The binding site on the PqqA binding protein from Kluyvera intermedia poses a mixed chemical problem. An exposed strand offers backbone hydrogen bonds, while the helices and loops around it set hydrophobic side chains among charged and polar ones. A 68-residue minibinder has to suit both kinds of surface.

Target sequence: MKDNVIPAFRRGYRMQWEAAQDSHVVLYPEGMAKLNETAVAILELVDGKQDVAAIVATLDARFPDAGGVGDDVKEFLQSAIEQKWIQCREPE

Starting binder: SLNFNVEIMSAKEFLKQLLNQKKFVEKLKKRGYSDKEIEEIKEKIEKGEITPRFYAEDGFTNFDLYLQ

Modelled complex:
């Protein structure tokens, strides 16, 4: 995954608070995925506007004791792409 | 390192949970569902006769029902 791609939720997929789960979820037509706090922290930054480098930089600043989170973030985003929750575009 | 976790729930399982939530049922009633209709939906899901498909509408977890 290149650092300059820009992730965004696919049509019909969204993250929202779900009181039934006492958690944020990714909601889609065929079901939902319950997220832990770490997954929420990544997906909150998926806005279709900022690239992976910006997302990683924000999370590195938020979790300075984690010792660099770029590989973890890319692993999660790649999984979210494989599950079709998100897609990435290249900047022009 | 970060540890992320994801727990998947099917549309049938999720709607069954929602229909047991007092606040969700109240919102359905405001949208025109009767107690009888809600109980029929619960029964048909349990019998495997219908499946929901979700979509968000103004922060509400809305759904359409499909025969199986």
């Amino acid at each position: 995954m290149k650092d300059n791609v820009i992730p965004a939720f696919r049509r019909g997929y969204r993250m929202q608070w779900e009181a039934a789960q006492d958690s944020h979820v990714v909601l889609y037509p065929e079901g939902m995925a319950k997220l832990n706090e770490t997954a929420v922290a990544i997906l909150e930054l998926v806005d279709g506007k900022q690239d992976v480098a910006a997302i990683v930089a924000t999370l590195d600043a938020r979790f300075p004791d984690a010792g660099g989170v770029g590989d973890d973030v890319k692993e999660f985003l790649q999984s979210a792409i494989e599950q079709k929750w998100i897609q990435c575009r290249e900047p022009e | 390192s970060l540890n992320f976790n994801v727990e998947i729930m099917s549309a049938k399982e999720f709607l069954k949970q929602l229909l047991n939530q007092k606040k969700f049922v109240e919102k359905l009633k405001k949208r025109g569902y009767s107690d009888k209709e809600i109980e029929e939906i619960k029964e048909k899901i349990e019998k495997g006769e219908i499946t929901p498909r979700f979509y968000a509408e103004d922060g509400f977890t809305n759904f359409d029902l499909y025969l199986q």

Every structure here is predicted, and every effect on binding is computed rather than measured.

## Position 2

Problem: What does L2I do in the binder's N-terminal loop?

Solution: Predicted affinity is lower, so the starting sequence remains the working design. Leucine lies against target T38, F63, V69 and D72. Isoleucine keeps the backbone hydrogen bond to D72 but loses F63, perhaps because it branches closer to the backbone.

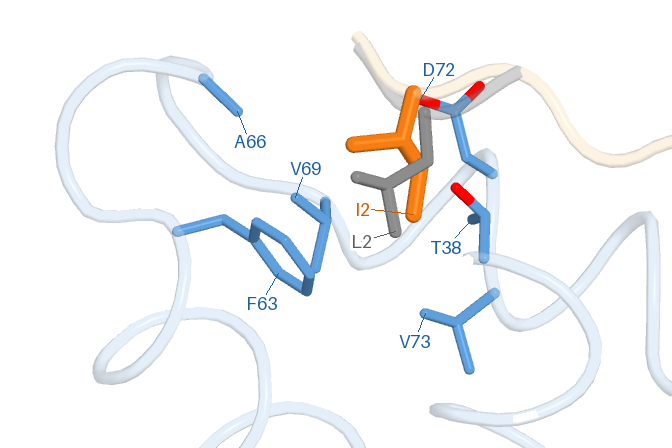
L2I, with the old side chain in gray, the new one in orange and target residues, including T38, F63, V69 and D72, in blue. Dashes in these pictures mark polar contacts in a single prediction; the text goes by what most predictions agree on, which may be fewer bonds.

## Positions 4 and 14

Problem: How does the binder fare with F4R in that loop and F14K in its first helix?

Solution: Computed binding goes down, and both mutations are dropped. Binder F4 covers target T38, A39, E75 and F76, whereas arginine makes a salt bridge with D72 and a backbone hydrogen bond to N36. Binder K14 hydrogen-bonds to target Q21 and keeps M32 but gives up E18 and L27. The N-terminal contacts also shift. The new polar bonds may not repay the lost aromatic packing, though neither mutation is tested alone.

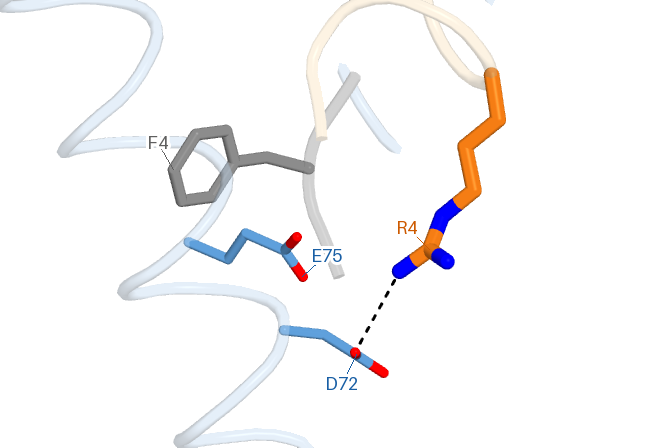
F4R near target D72 and E75, with the old binder laid onto the new pose.

## Positions 7 and 14

Problem: What follows from E7Y, in the binder's first strand, together with F14M?

Solution: Predicted affinity is about the same, and neither is kept. Tyrosine preserves the backbone bond to target K34 and also leans against that residue. Methionine meets target Q21 and M32 but loses E18 and L27. Contacts appear and disappear elsewhere too, so the changes may offset one another.

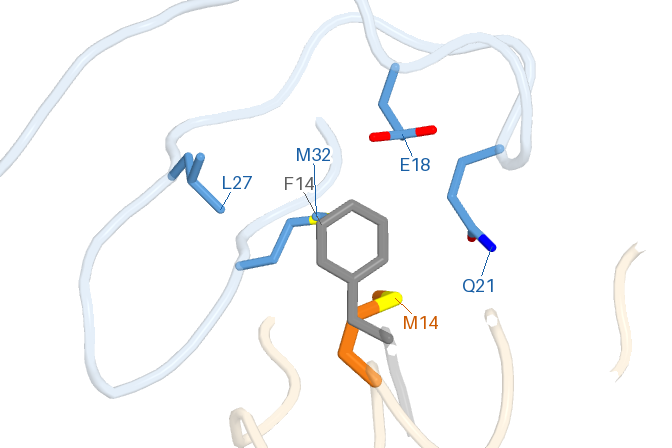
F14M among target E18, Q21, L27 and M32.

## Leucine at position 8

Problem: Does I8L, in the binder's first strand, change anything?

Solution: Computed binding holds level, leaving the working design as it is. Isoleucine only grazes target Y28, M32, A33 and Q83, while leucine settles against A33. Nearby, binder F4 trades target A39 and E75 for I42 and D72, with no evident net benefit.

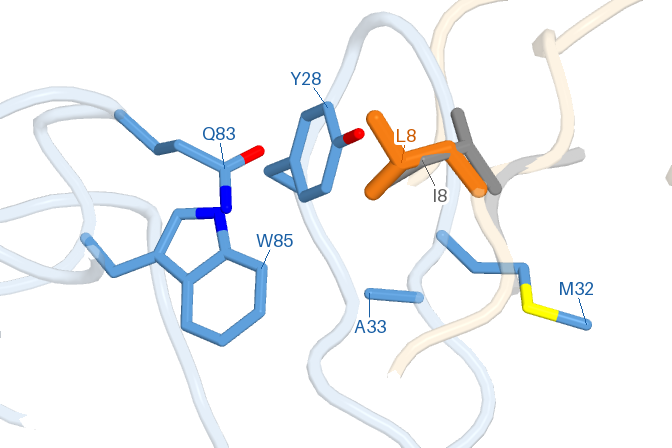
I8L beside target Y28, M32, A33, Q83 and W85.

## Positions 8 and 62

Problem: What about I8T paired with N62M in the binder's third strand?

Solution: There is no clear predicted gain or loss, and the pair is set aside. Threonine also rests against target A33. Binder position 62 has no stable contact with the target as either asparagine or methionine.

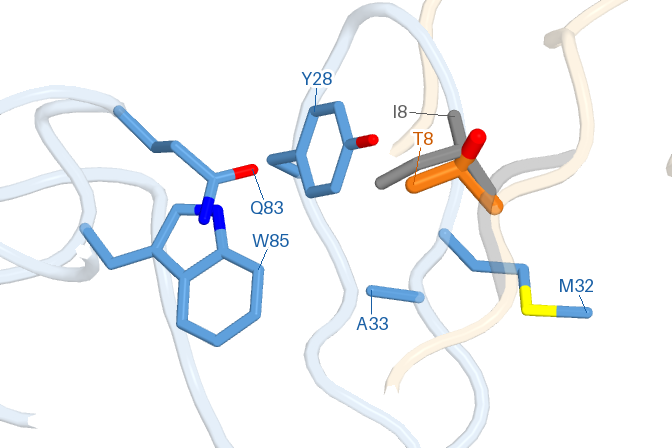
I8T with target Y28, M32, A33, Q83 and W85.

## Position 3

Problem: How does the binder's N-terminal loop respond to N3T?

Solution: Predicted affinity hardly moves, and N3 stays. Both residues hydrogen-bond through the backbone to target N36 and T38, which suggests that the side chain matters little in this exchange.

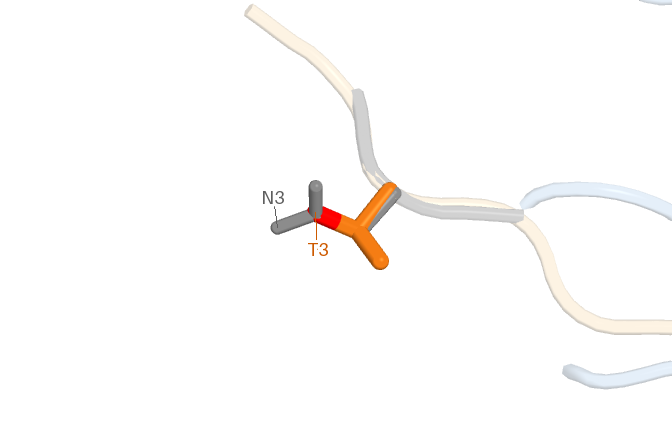
N3T, with no target residue close enough to be drawn.

## Threonine at position 8

Problem: What does the binder mutation I8T do alone?

Solution: It brings a slight predicted gain, and this variant becomes the working design. Threonine replaces isoleucine's glancing contacts with a steadier one to target A33, and its small, branched side chain suits a strand. Yet leucine reaches A33 without a gain, as does threonine alongside N62M, so that contact does not fully explain the result.

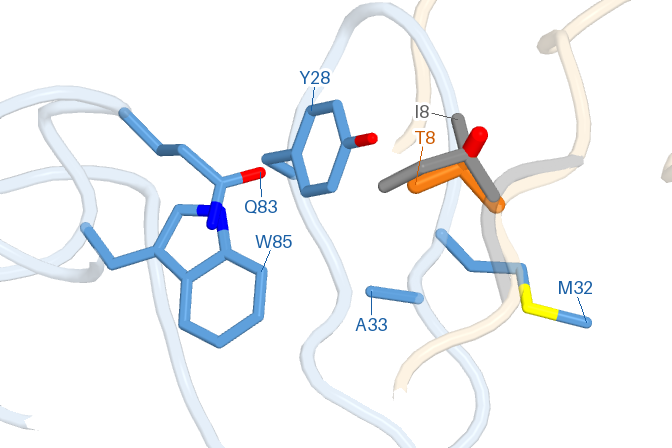
I8T near target A33, with Y28, M32, Q83 and W85 also drawn.

## Positions 6, 17 and 61

Problem: What happens with V6W in the binder's first strand, Q17E in its first helix and T61P in its third strand?

Solution: Together they are predicted to improve binding slightly, and all three are carried forward. Valine touches only target W85, while tryptophan spreads across A33, L35, F76, S79, Q83 and W85. Binder E17 retains the hydrogen bond to target Q21. Proline loses threonine's hydrogen bonds to target Q16 and E18 and only brushes L27. Burying the large ring plausibly outweighs that loss, but the credit belongs to the set.

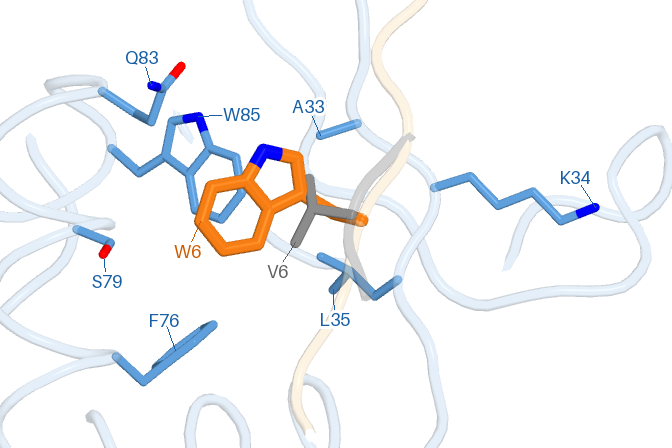
V6W among target A33, L35, F76, S79, Q83 and W85.

## Positions 6, 21 and 61

Problem: What if the reversals W6V and P61T accompany Q21F, in the loop after the binder's first helix?

Solution: Computed binding is essentially unchanged, so the working design stands. Valine retreats to target W85, threonine recovers its bonds to target Q16 and E18, and phenylalanine adds target A19 to the existing A20 contact. These additions may compensate for the missing tryptophan.

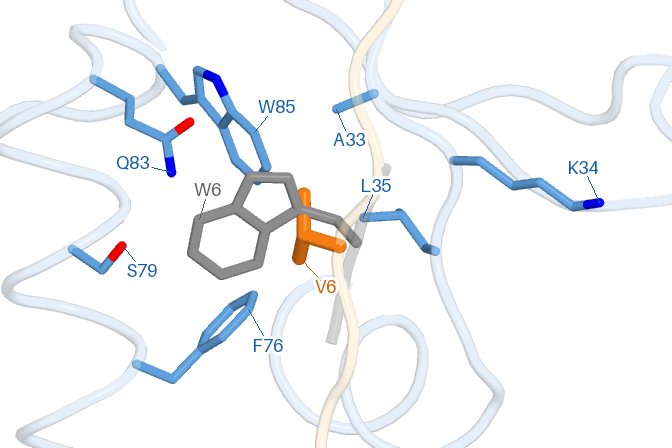
W6V facing target A33, L35, F76 and W85.

## Positions 21 and 27

Problem: How do Q21D in that binder loop and K27E in the second helix fare?

Solution: Predicted affinity is higher, and both join the working design. Aspartate sits against target A20 just as glutamine does, and binder position 27 makes no lasting target contact before or after. The contacts do not explain the gain, though added negative charge or a change in loop shape might.

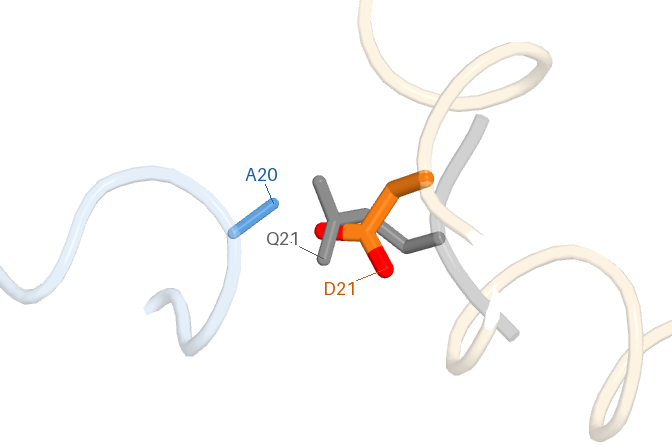
Binder Q21D next to target A20.

## Positions 6, 54 and 56

Problem: What comes of W6V combined with F54L and A56E in the binder's second strand?

Solution: The result is a large predicted loss, and none is retained. Valine again gives up tryptophan's broad contact. Leucine keeps target L27 and the backbone bond to P29, adding contact with P29 and G31. Glutamate turns alanine's contact with target R14 into a salt bridge and reaches Q16. Since W6V is tolerated in another combination, suspicion falls partly on the second-strand mutations, despite their added contacts.

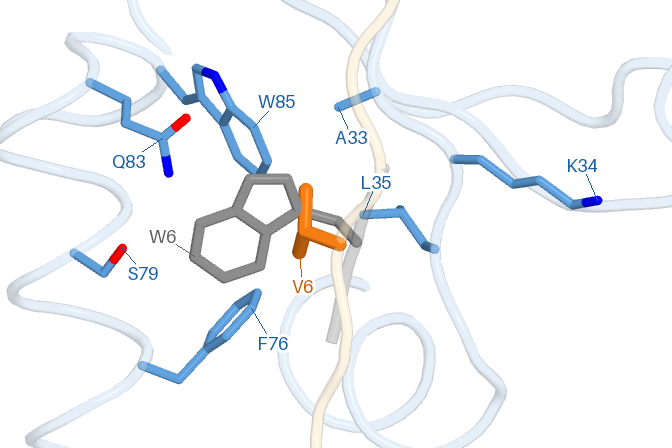
W6V with target L35, F76, S79, Q83 and W85.

## Position 21

Problem: What does the binder reversal D21Q do while E27 stays in place?

Solution: It is predicted to impair binding, so D21 remains. Either residue touches target A20. Elsewhere, binder P61 loses target E18 and binder N5 gains contact with target N36. This single mutation supports a contribution from aspartate itself, although the mechanism is unclear.

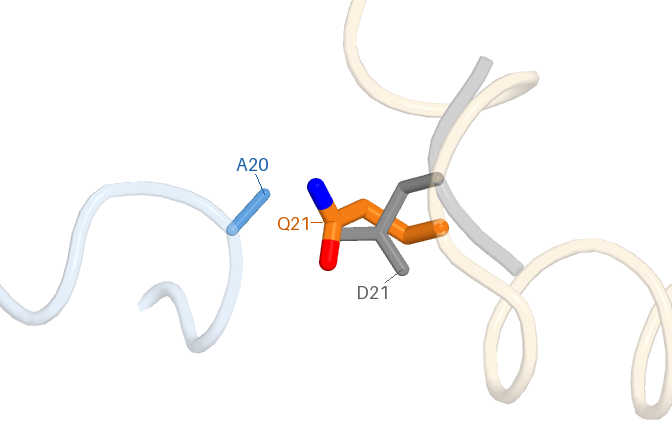
Binder D21Q beside target A20.

## Positions 1, 5 and 9

Problem: What is the effect of S1M and N5Y in the binder's N-terminal loop, plus M9I in its first strand?

Solution: Computed binding stays about level, and the variant is not adopted. The three positions keep their backbone bonds to target A66, N36 and M32, respectively. Tyrosine adds packing against target N36 and isoleucine against K34, while binder T8 loses target A33. The preserved backbone bonds may account for this tolerance.

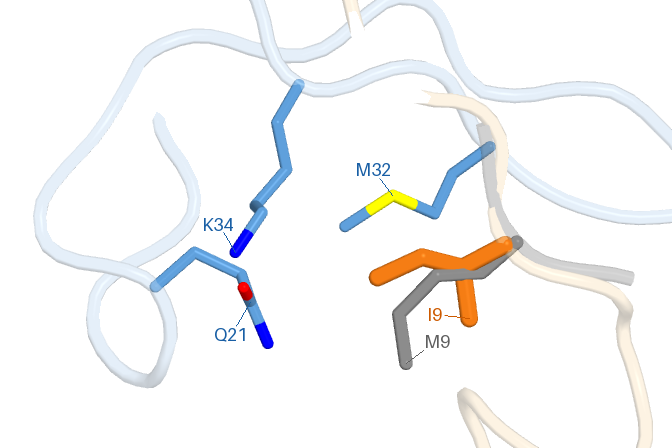
M9I near target Q21, M32 and K34.

## Positions 1 and 54

Problem: How does the binder respond to S1I at its N terminus and F54T in its second strand?

Solution: Predicted affinity is far lower, and both are discarded. In the working design, S1 bonds to the backbone of target A66, while F54 lies against target L27 and bonds to P29. The variant cannot be placed reliably on the target, so its contacts are unknown. Losing the aromatic ring is a plausible cause, but S1I cannot be excluded.

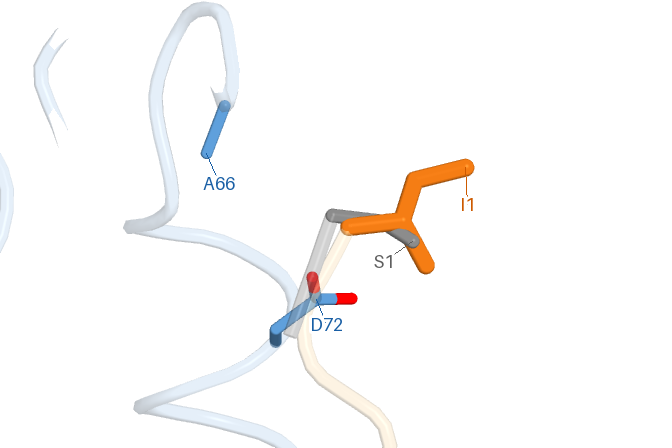
S1I with target A66 and D72.

## What the target wants

The best design carries V6W, I8T, Q17E, Q21D, K27E and T61P. Its predicted affinity is far higher than the starting binder's, and its interface is modelled with confidence.

Final binder: SLNFNWETMSAKEFLKELLNDKKFVEELKKRGYSDKEIEEIKEKIEKGEITPRFYAEDGFPNFDLYLQ

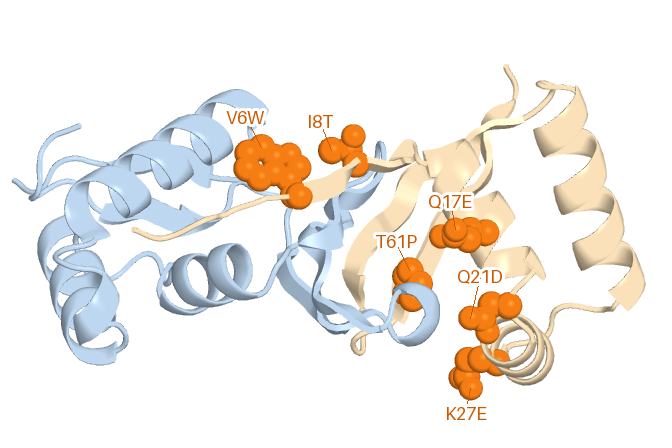
The final complex, with the target in pale blue, the binder in pale orange and side chains that differ from the start as orange spheres.

The predictions favor a binder whose backbone pairs with target N36, K34, M32 and E30 through positions 5, 7, 9 and 11. Around this run of hydrogen bonds, they favor hydrophobic binder side chains: L2 and F4 against the target helices, and F14 and F54 over target L27. Methionine appears tolerable at position 14. Binder R53 adds a salt bridge to target E30, though no variant tests it.

Within the binder, the predictions also favor aspartate over glutamine at position 21 and, slightly, threonine at position 8. Tryptophan at position 6 covers the patch around target F76 and W85, but its benefit is never isolated.

They disfavor isoleucine at binder position 2, positive charges at 4 and 14 together, and both combinations that replace F54. A new salt bridge is not enough to justify a change, since both variants that gain one while giving up aromatic residues show a predicted loss.